Client: The target is the GNAT family toxin component of a Bordetella holmesii toxin-antitoxin system.

Target sequence: MSTTQTWRIRALSASDLDTHLTALADVLQACVAGGASVNFLLPYSLQSATAFWRDKVRPGLQDGGVYLLAAWRGDTLEGTVQLDLDTPPNQPHRAEIRKLLVHPRARRQGLARALMLEVMVTCSP

Starting minibinder: MRLYILIENKDGFYPAEIEDVTEEQLEAIREAAKNDPEKALELVLSLGPRPLPMRMRKGDSVDDLNTPDVINFRAGGRRIFVFVN

Consultant: All structures and outcomes here are computed, and none is confirmed by experiment.

Client: Which way does predicted affinity move with the binder changes p.Leu6Ile, p.Pro15Thr and p.Leu52Thr?

Consultant: Sharply downward. In the starting design, our baseline, binder Leu6 rests against target Met116, and binder Pro15 and Leu52 against target Met120. The variant has no reliable placement. Polar threonines may suit these greasy methionines poorly, though no single change can be blamed.

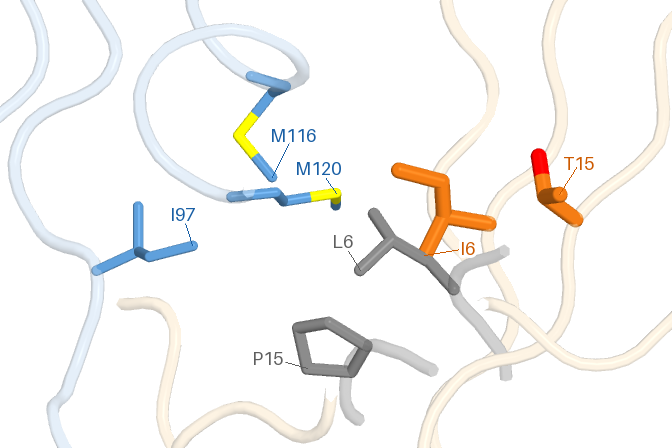
Binder p.Leu6Ile and p.Pro15Thr near target Met116 and Met120, with old side chains gray, new ones orange and target residues blue. Here and below, any dashes link polar atoms that lie close in one sampled model; the text goes by what most predictions agree on, which may be fewer bonds.

Client: For my report, what is the expected effect of p.Met54Phe, p.Ser61Val and p.Asp64Asn?

Consultant: They are expected to diminish binding. Binder Phe54 keeps most of methionine's neighbours but loses target Met120, and binder Val61 makes no lasting contact. Binder Asn64 trades a salt bridge with target Arg107 for a hydrogen bond to the target's Leu100 backbone.

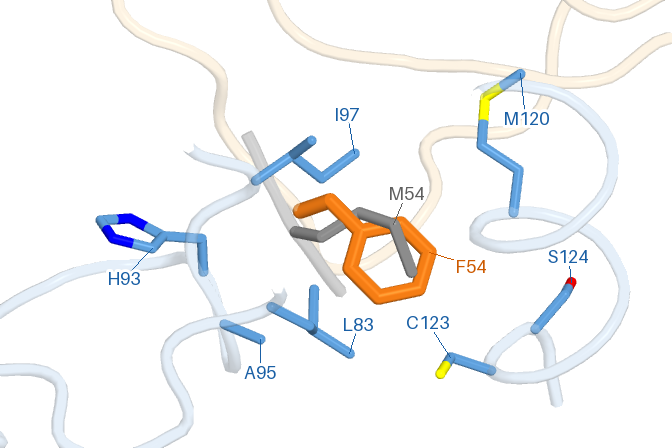
Binder p.Met54Phe among target Leu83, Ala95, Ile97, Met120 and Cys123.

Client: Before I order p.Pro15Leu, does it hurt binding?

Consultant: No, it is predicted to be essentially neutral. Leucine lies against target Met120 as proline does, so either nonpolar residue seems to serve.

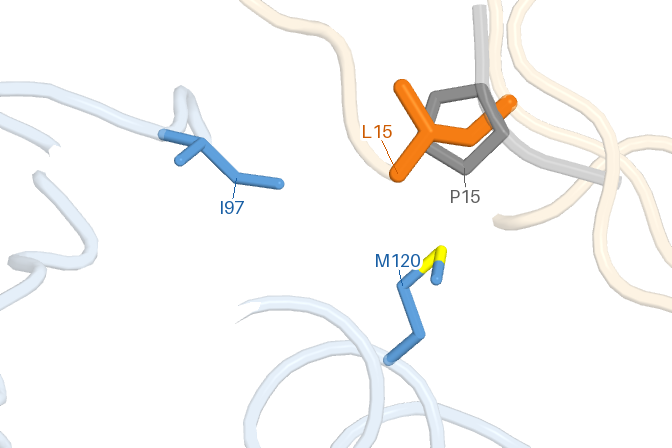
Binder p.Pro15Leu beside target Ile97 and Met120.

Client: Where does affinity go with p.Leu6Lys, p.Pro53Ser and p.Asp69Tyr?

Consultant: Far downward, in the prediction. In the baseline, binder Leu6 meets target Met116, binder Pro53 pairs its backbone with target Arg94 and Ala95, and binder Asp69 contacts target Arg113. No dependable complex emerges for the variant. A charged lysine on the methionine patch is one possible cause.

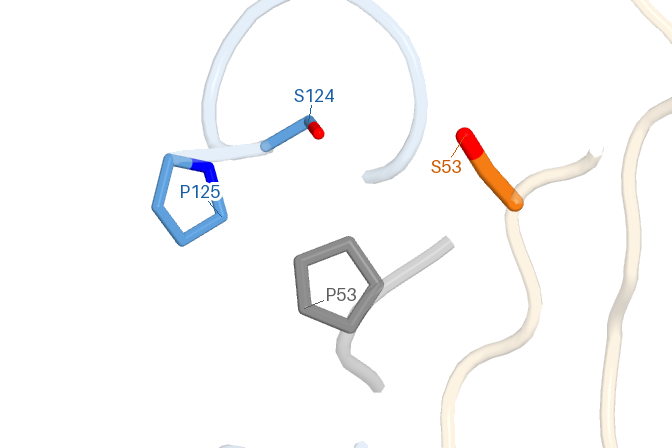
Binder p.Pro53Ser overlaid on the baseline pose, near target Ser124 and Pro125.

Client: In short, what should I expect from p.Leu52Gln, p.Asp64Leu and p.Asp69Glu?

Consultant: Expect greatly diminished binding. The changes put a polar group in place of a leucine touching target Met120, remove the charge paired with target Arg107, and lengthen the acid beside target Arg113. The variant's placement is too uncertain to show which matters.

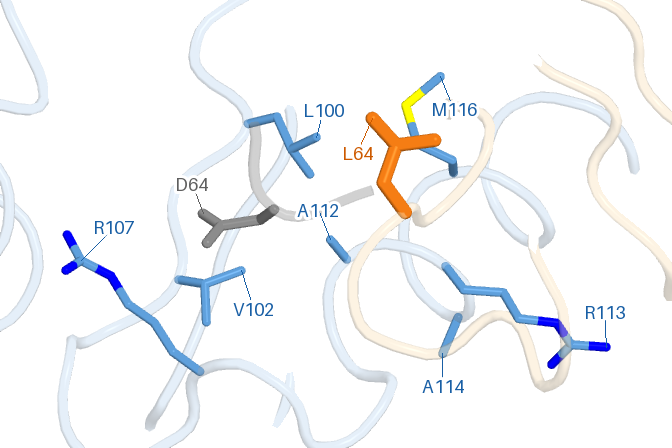
Binder p.Asp64Leu overlaid on the baseline pose, near target Val102 and Arg107.

Client: Before p.Tyr4Ala, p.Pro53Ala and p.Met56Gln go on the order sheet, do they hurt?

Consultant: Yes, predicted binding suffers badly. Binder Tyr4 covers target Leu117, Met120 and Val121, whereas alanine only grazes that helix. Binder Gln56 keeps target Ile97 but loses Leu100 and Met116, while binder Ala53 retains part of the backbone pairing. Lost hydrophobic coverage is a plausible explanation.

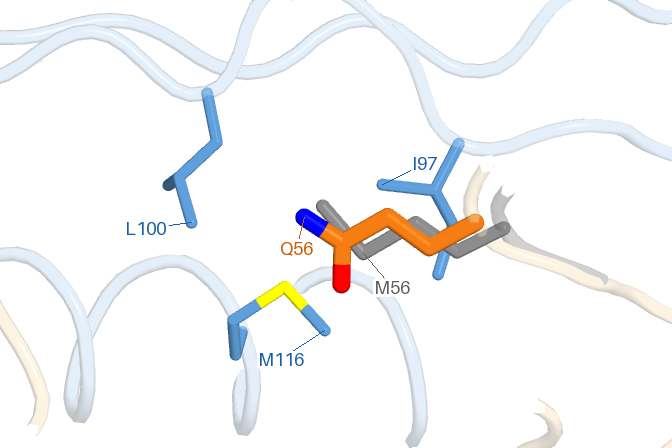
Binder p.Met56Gln with target Ile97, Leu100 and Met116.

Client: Which direction does affinity take with p.Ser61Gly?

Consultant: Upward, as modelled, and this becomes the baseline. Serine only brushes target Leu100, whereas glycine forms a backbone hydrogen bond with target Ser37. Next door, binder Asp60 gains a salt bridge to target Lys99 and a backbone bond to Leu100, although some packing on target Glu96 and Val102 goes. Glycine's flexibility may let the loop settle against the target.

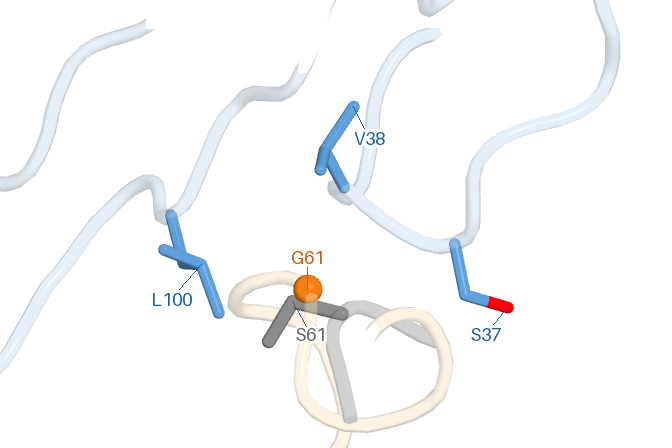
Binder p.Ser61Gly near target Ser37, Val38 and Leu100.

Client: What expected effect should I report for p.Leu6Val, p.Glu17Asn and p.Asp60Phe?

Consultant: Much weaker predicted binding. The binder sits differently, with its residues 6 and 17 leaving target Met116 and Ser124, respectively. Binder Phe60 cannot form the salt bridge to target Lys99 and lies instead against target Ile97, Met120 and Cys123.

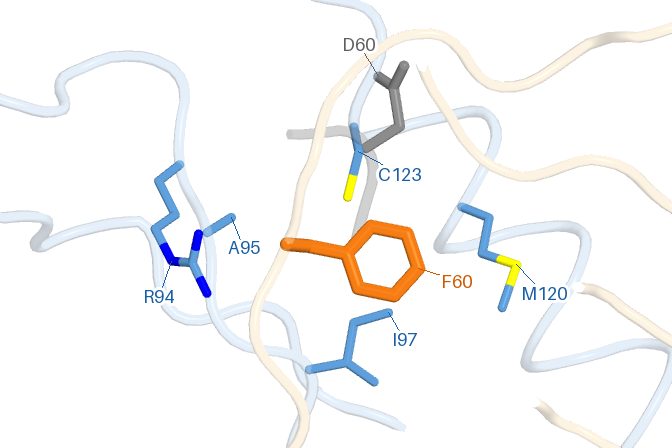
Binder p.Asp60Phe near target Ile97, Met120 and Cys123, with the baseline overlaid on the variant's pose.

Client: If I order p.Asn85Asp, does binding suffer?

Consultant: No, computed binding is about the same. The binder's terminal asparagine leans on target Leu117, while aspartate merely skims Leu117 and Val121, suggesting this contact matters little.

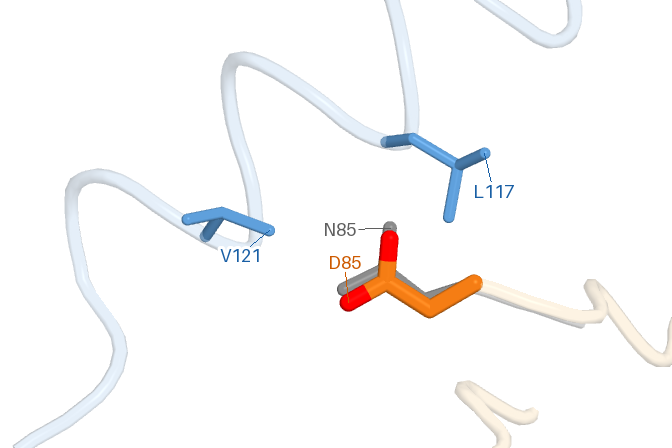
Binder p.Asn85Asp beside target Leu117 and Val121.

Client: How does affinity move with p.Asp60Val, p.Asp64Leu and p.Asn66Trp?

Consultant: Steeply downward, by prediction. The salt bridges to target Lys99 and Arg107 disappear and the binder shifts position. Its Trp66 finds a largely hydrophobic patch including target Val38, Phe40 and Leu101, which apparently does not compensate.

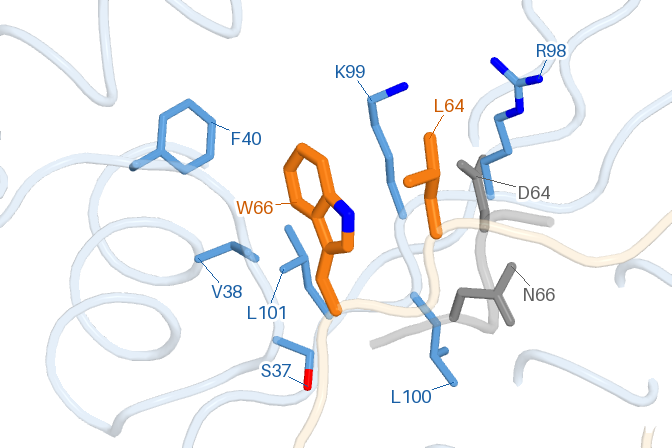
Binder p.Asn66Trp and p.Asp64Leu near target Val38, Phe40 and Leu100, with the baseline overlaid on the variant's pose.

Client: Briefly, what are p.Tyr4Phe, p.Arg55Val and p.Asp64Glu expected to do?

Consultant: They are expected to have little effect. Binder Phe4 keeps a ring on the target helix, and binder Glu64 still pairs with target Arg107. Binder Val55 loses the salt bridge to target Glu96 but preserves the backbone bonds to Ala95 and Ile97, which may count for more.

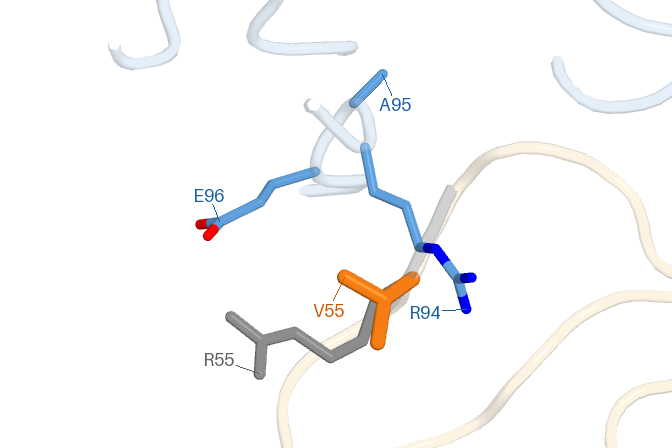
Binder p.Arg55Val with target Arg94, Ala95 and Glu96.

Client: Before I order p.Gly59Ser, p.Asp60Ser and p.Asp63Val, do they hurt?

Consultant: Yes, modelled binding suffers. Binder residues 59 and 63 lose their glancing contacts around target Ser37. Binder Ser60 keeps the backbone bond to target Leu100 but lacks the charge to pair with Lys99, a possible cause that this variant does not isolate.

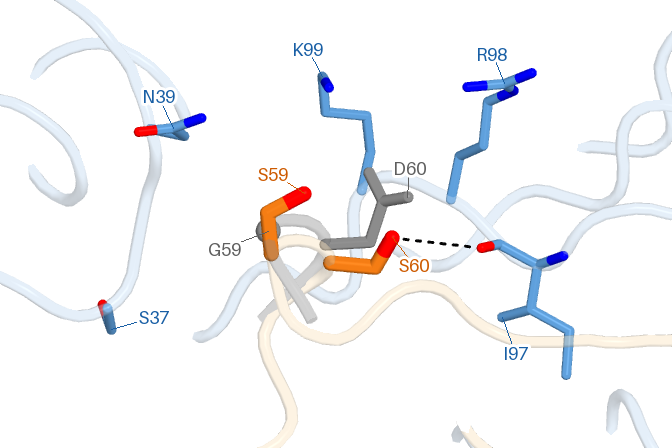
Binder p.Asp60Ser and p.Gly59Ser near target Ser37, Arg98 and Lys99.

Client: Which way does affinity go with p.Tyr4Phe, p.Gly61Leu and p.Asn66Tyr?

Consultant: Predicted affinity stays roughly put. Binder Phe4 again covers the target helix, and binder Tyr66 finds no stable partner. Binder Leu61 loses the bond to target Ser37, perhaps offset by new packing elsewhere on target Leu100 and Val102.

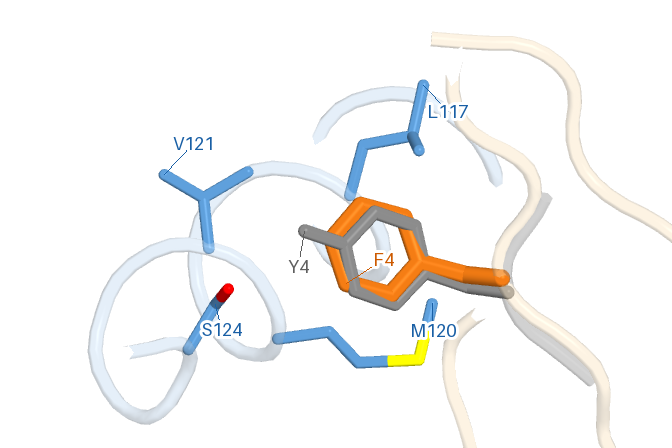
Binder p.Tyr4Phe against target Leu117, Met120, Val121 and Ser124.

Client: What short answer can I report for p.Met54Val, p.Gly61Phe and p.Asp64Val?

Consultant: No appreciable effect is expected. Binder Val54 stays against target Ala95, Ile97 and Cys123. The salt bridges to target Lys99 and Arg107 go, but binder Phe61 spreads over target Ser37 and Leu100, and binder Val64 meets target Val102 and Ala112. Packing may be substituting for charge pairing.

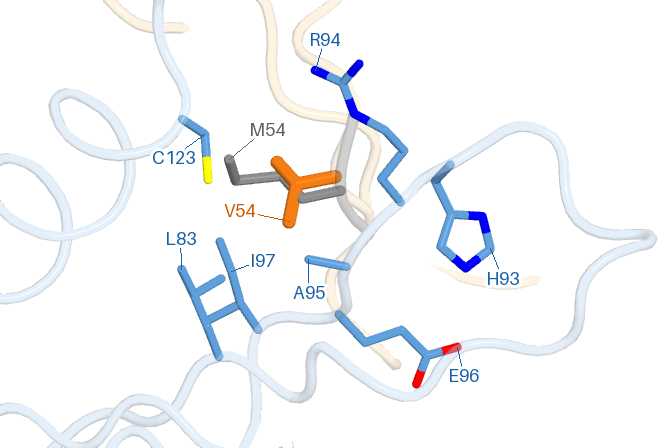
Binder p.Met54Val among target Ala95, Ile97 and Cys123.

Client: Would putting p.Thr67Ala on the order sheet hurt binding?

Consultant: No, the prediction is essentially neutral. Alanine touches target Arg108 as threonine does, so the hydroxyl appears dispensable.

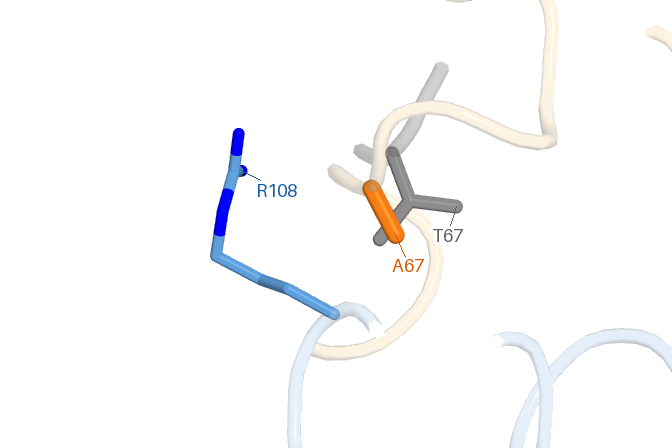
Binder p.Thr67Ala beside target Arg108.

Client: Where does affinity move with p.Met54Val, p.Asn66Glu and p.Phe83Met?

Consultant: Upward in the prediction, making this the baseline. Binder Val54 gives up target Met120, which binder Leu6 now reaches, and binder Glu66 hydrogen-bonds through its backbone to target Arg108. Binder Met83 keeps target Arg113 and Met120 while releasing Met116 and Leu117, and binder Tyr4 gains a hydrogen bond to target Ser124. The interface may repack more comfortably, but no change can be credited alone.

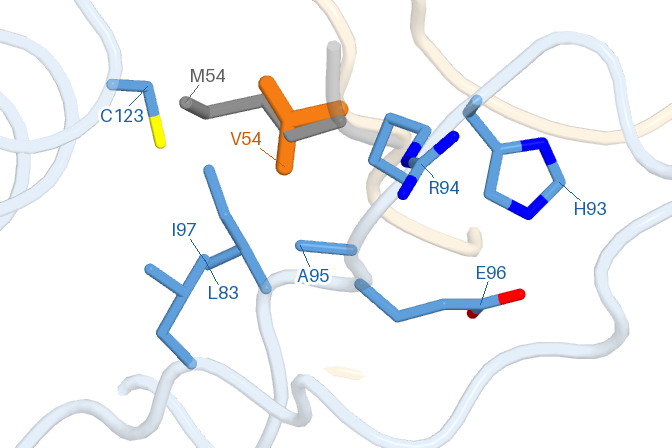
Binder p.Met54Val with target Ala95, Glu96, Ile97 and Cys123.

Client: Which design is best overall?

Consultant: The one carrying p.Met54Val, p.Ser61Gly, p.Asn66Glu and p.Phe83Met. It is predicted to bind better than the start, with a confidently modelled interface.

Its sequence: MRLYILIENKDGFYPAEIEDVTEEQLEAIREAAKNDPEKALELVLSLGPRPLPVRMRKGDGVDDLETPDVINFRAGGRRIFVMVN

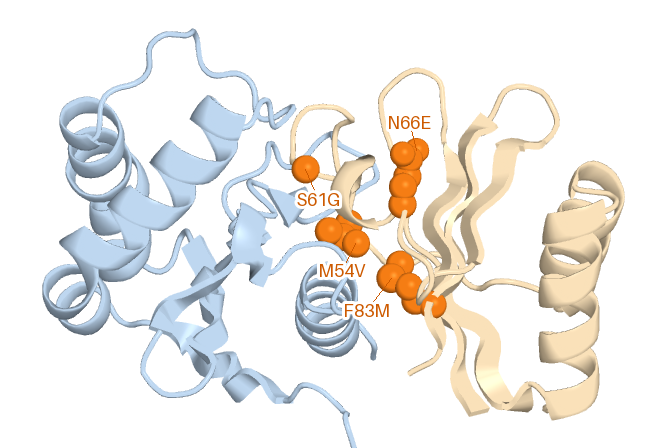
The whole complex, with the target pale blue, the binder pale orange and side chains differing from the start as orange spheres.

Client: What does this target want from a binder?

Consultant: The predictions favor nonpolar cover for target Ile97 and the helix face from Met116 to Cys123. On the binder, that means an aromatic ring at 4, leucines at 6 and 52, proline or leucine at 15, valine or methionine at 54, methionine at 56, and methionine or phenylalanine at 83.

They also favor backbone pairing from binder 53 and 55 to target Arg94, Ala95 and Ile97. In the binder loop, they favor Gly61, with Asp60 facing target Lys99 and an acid at 64 facing target Arg107, although larger residues at 61 and valine at 64 are tolerated in some combinations.

Avoid polar or much smaller residues on the hydrophobic patch, and avoid replacing binder Asp60, since every variant that does so has weaker predicted binding. Both cautions are inferred from combined changes.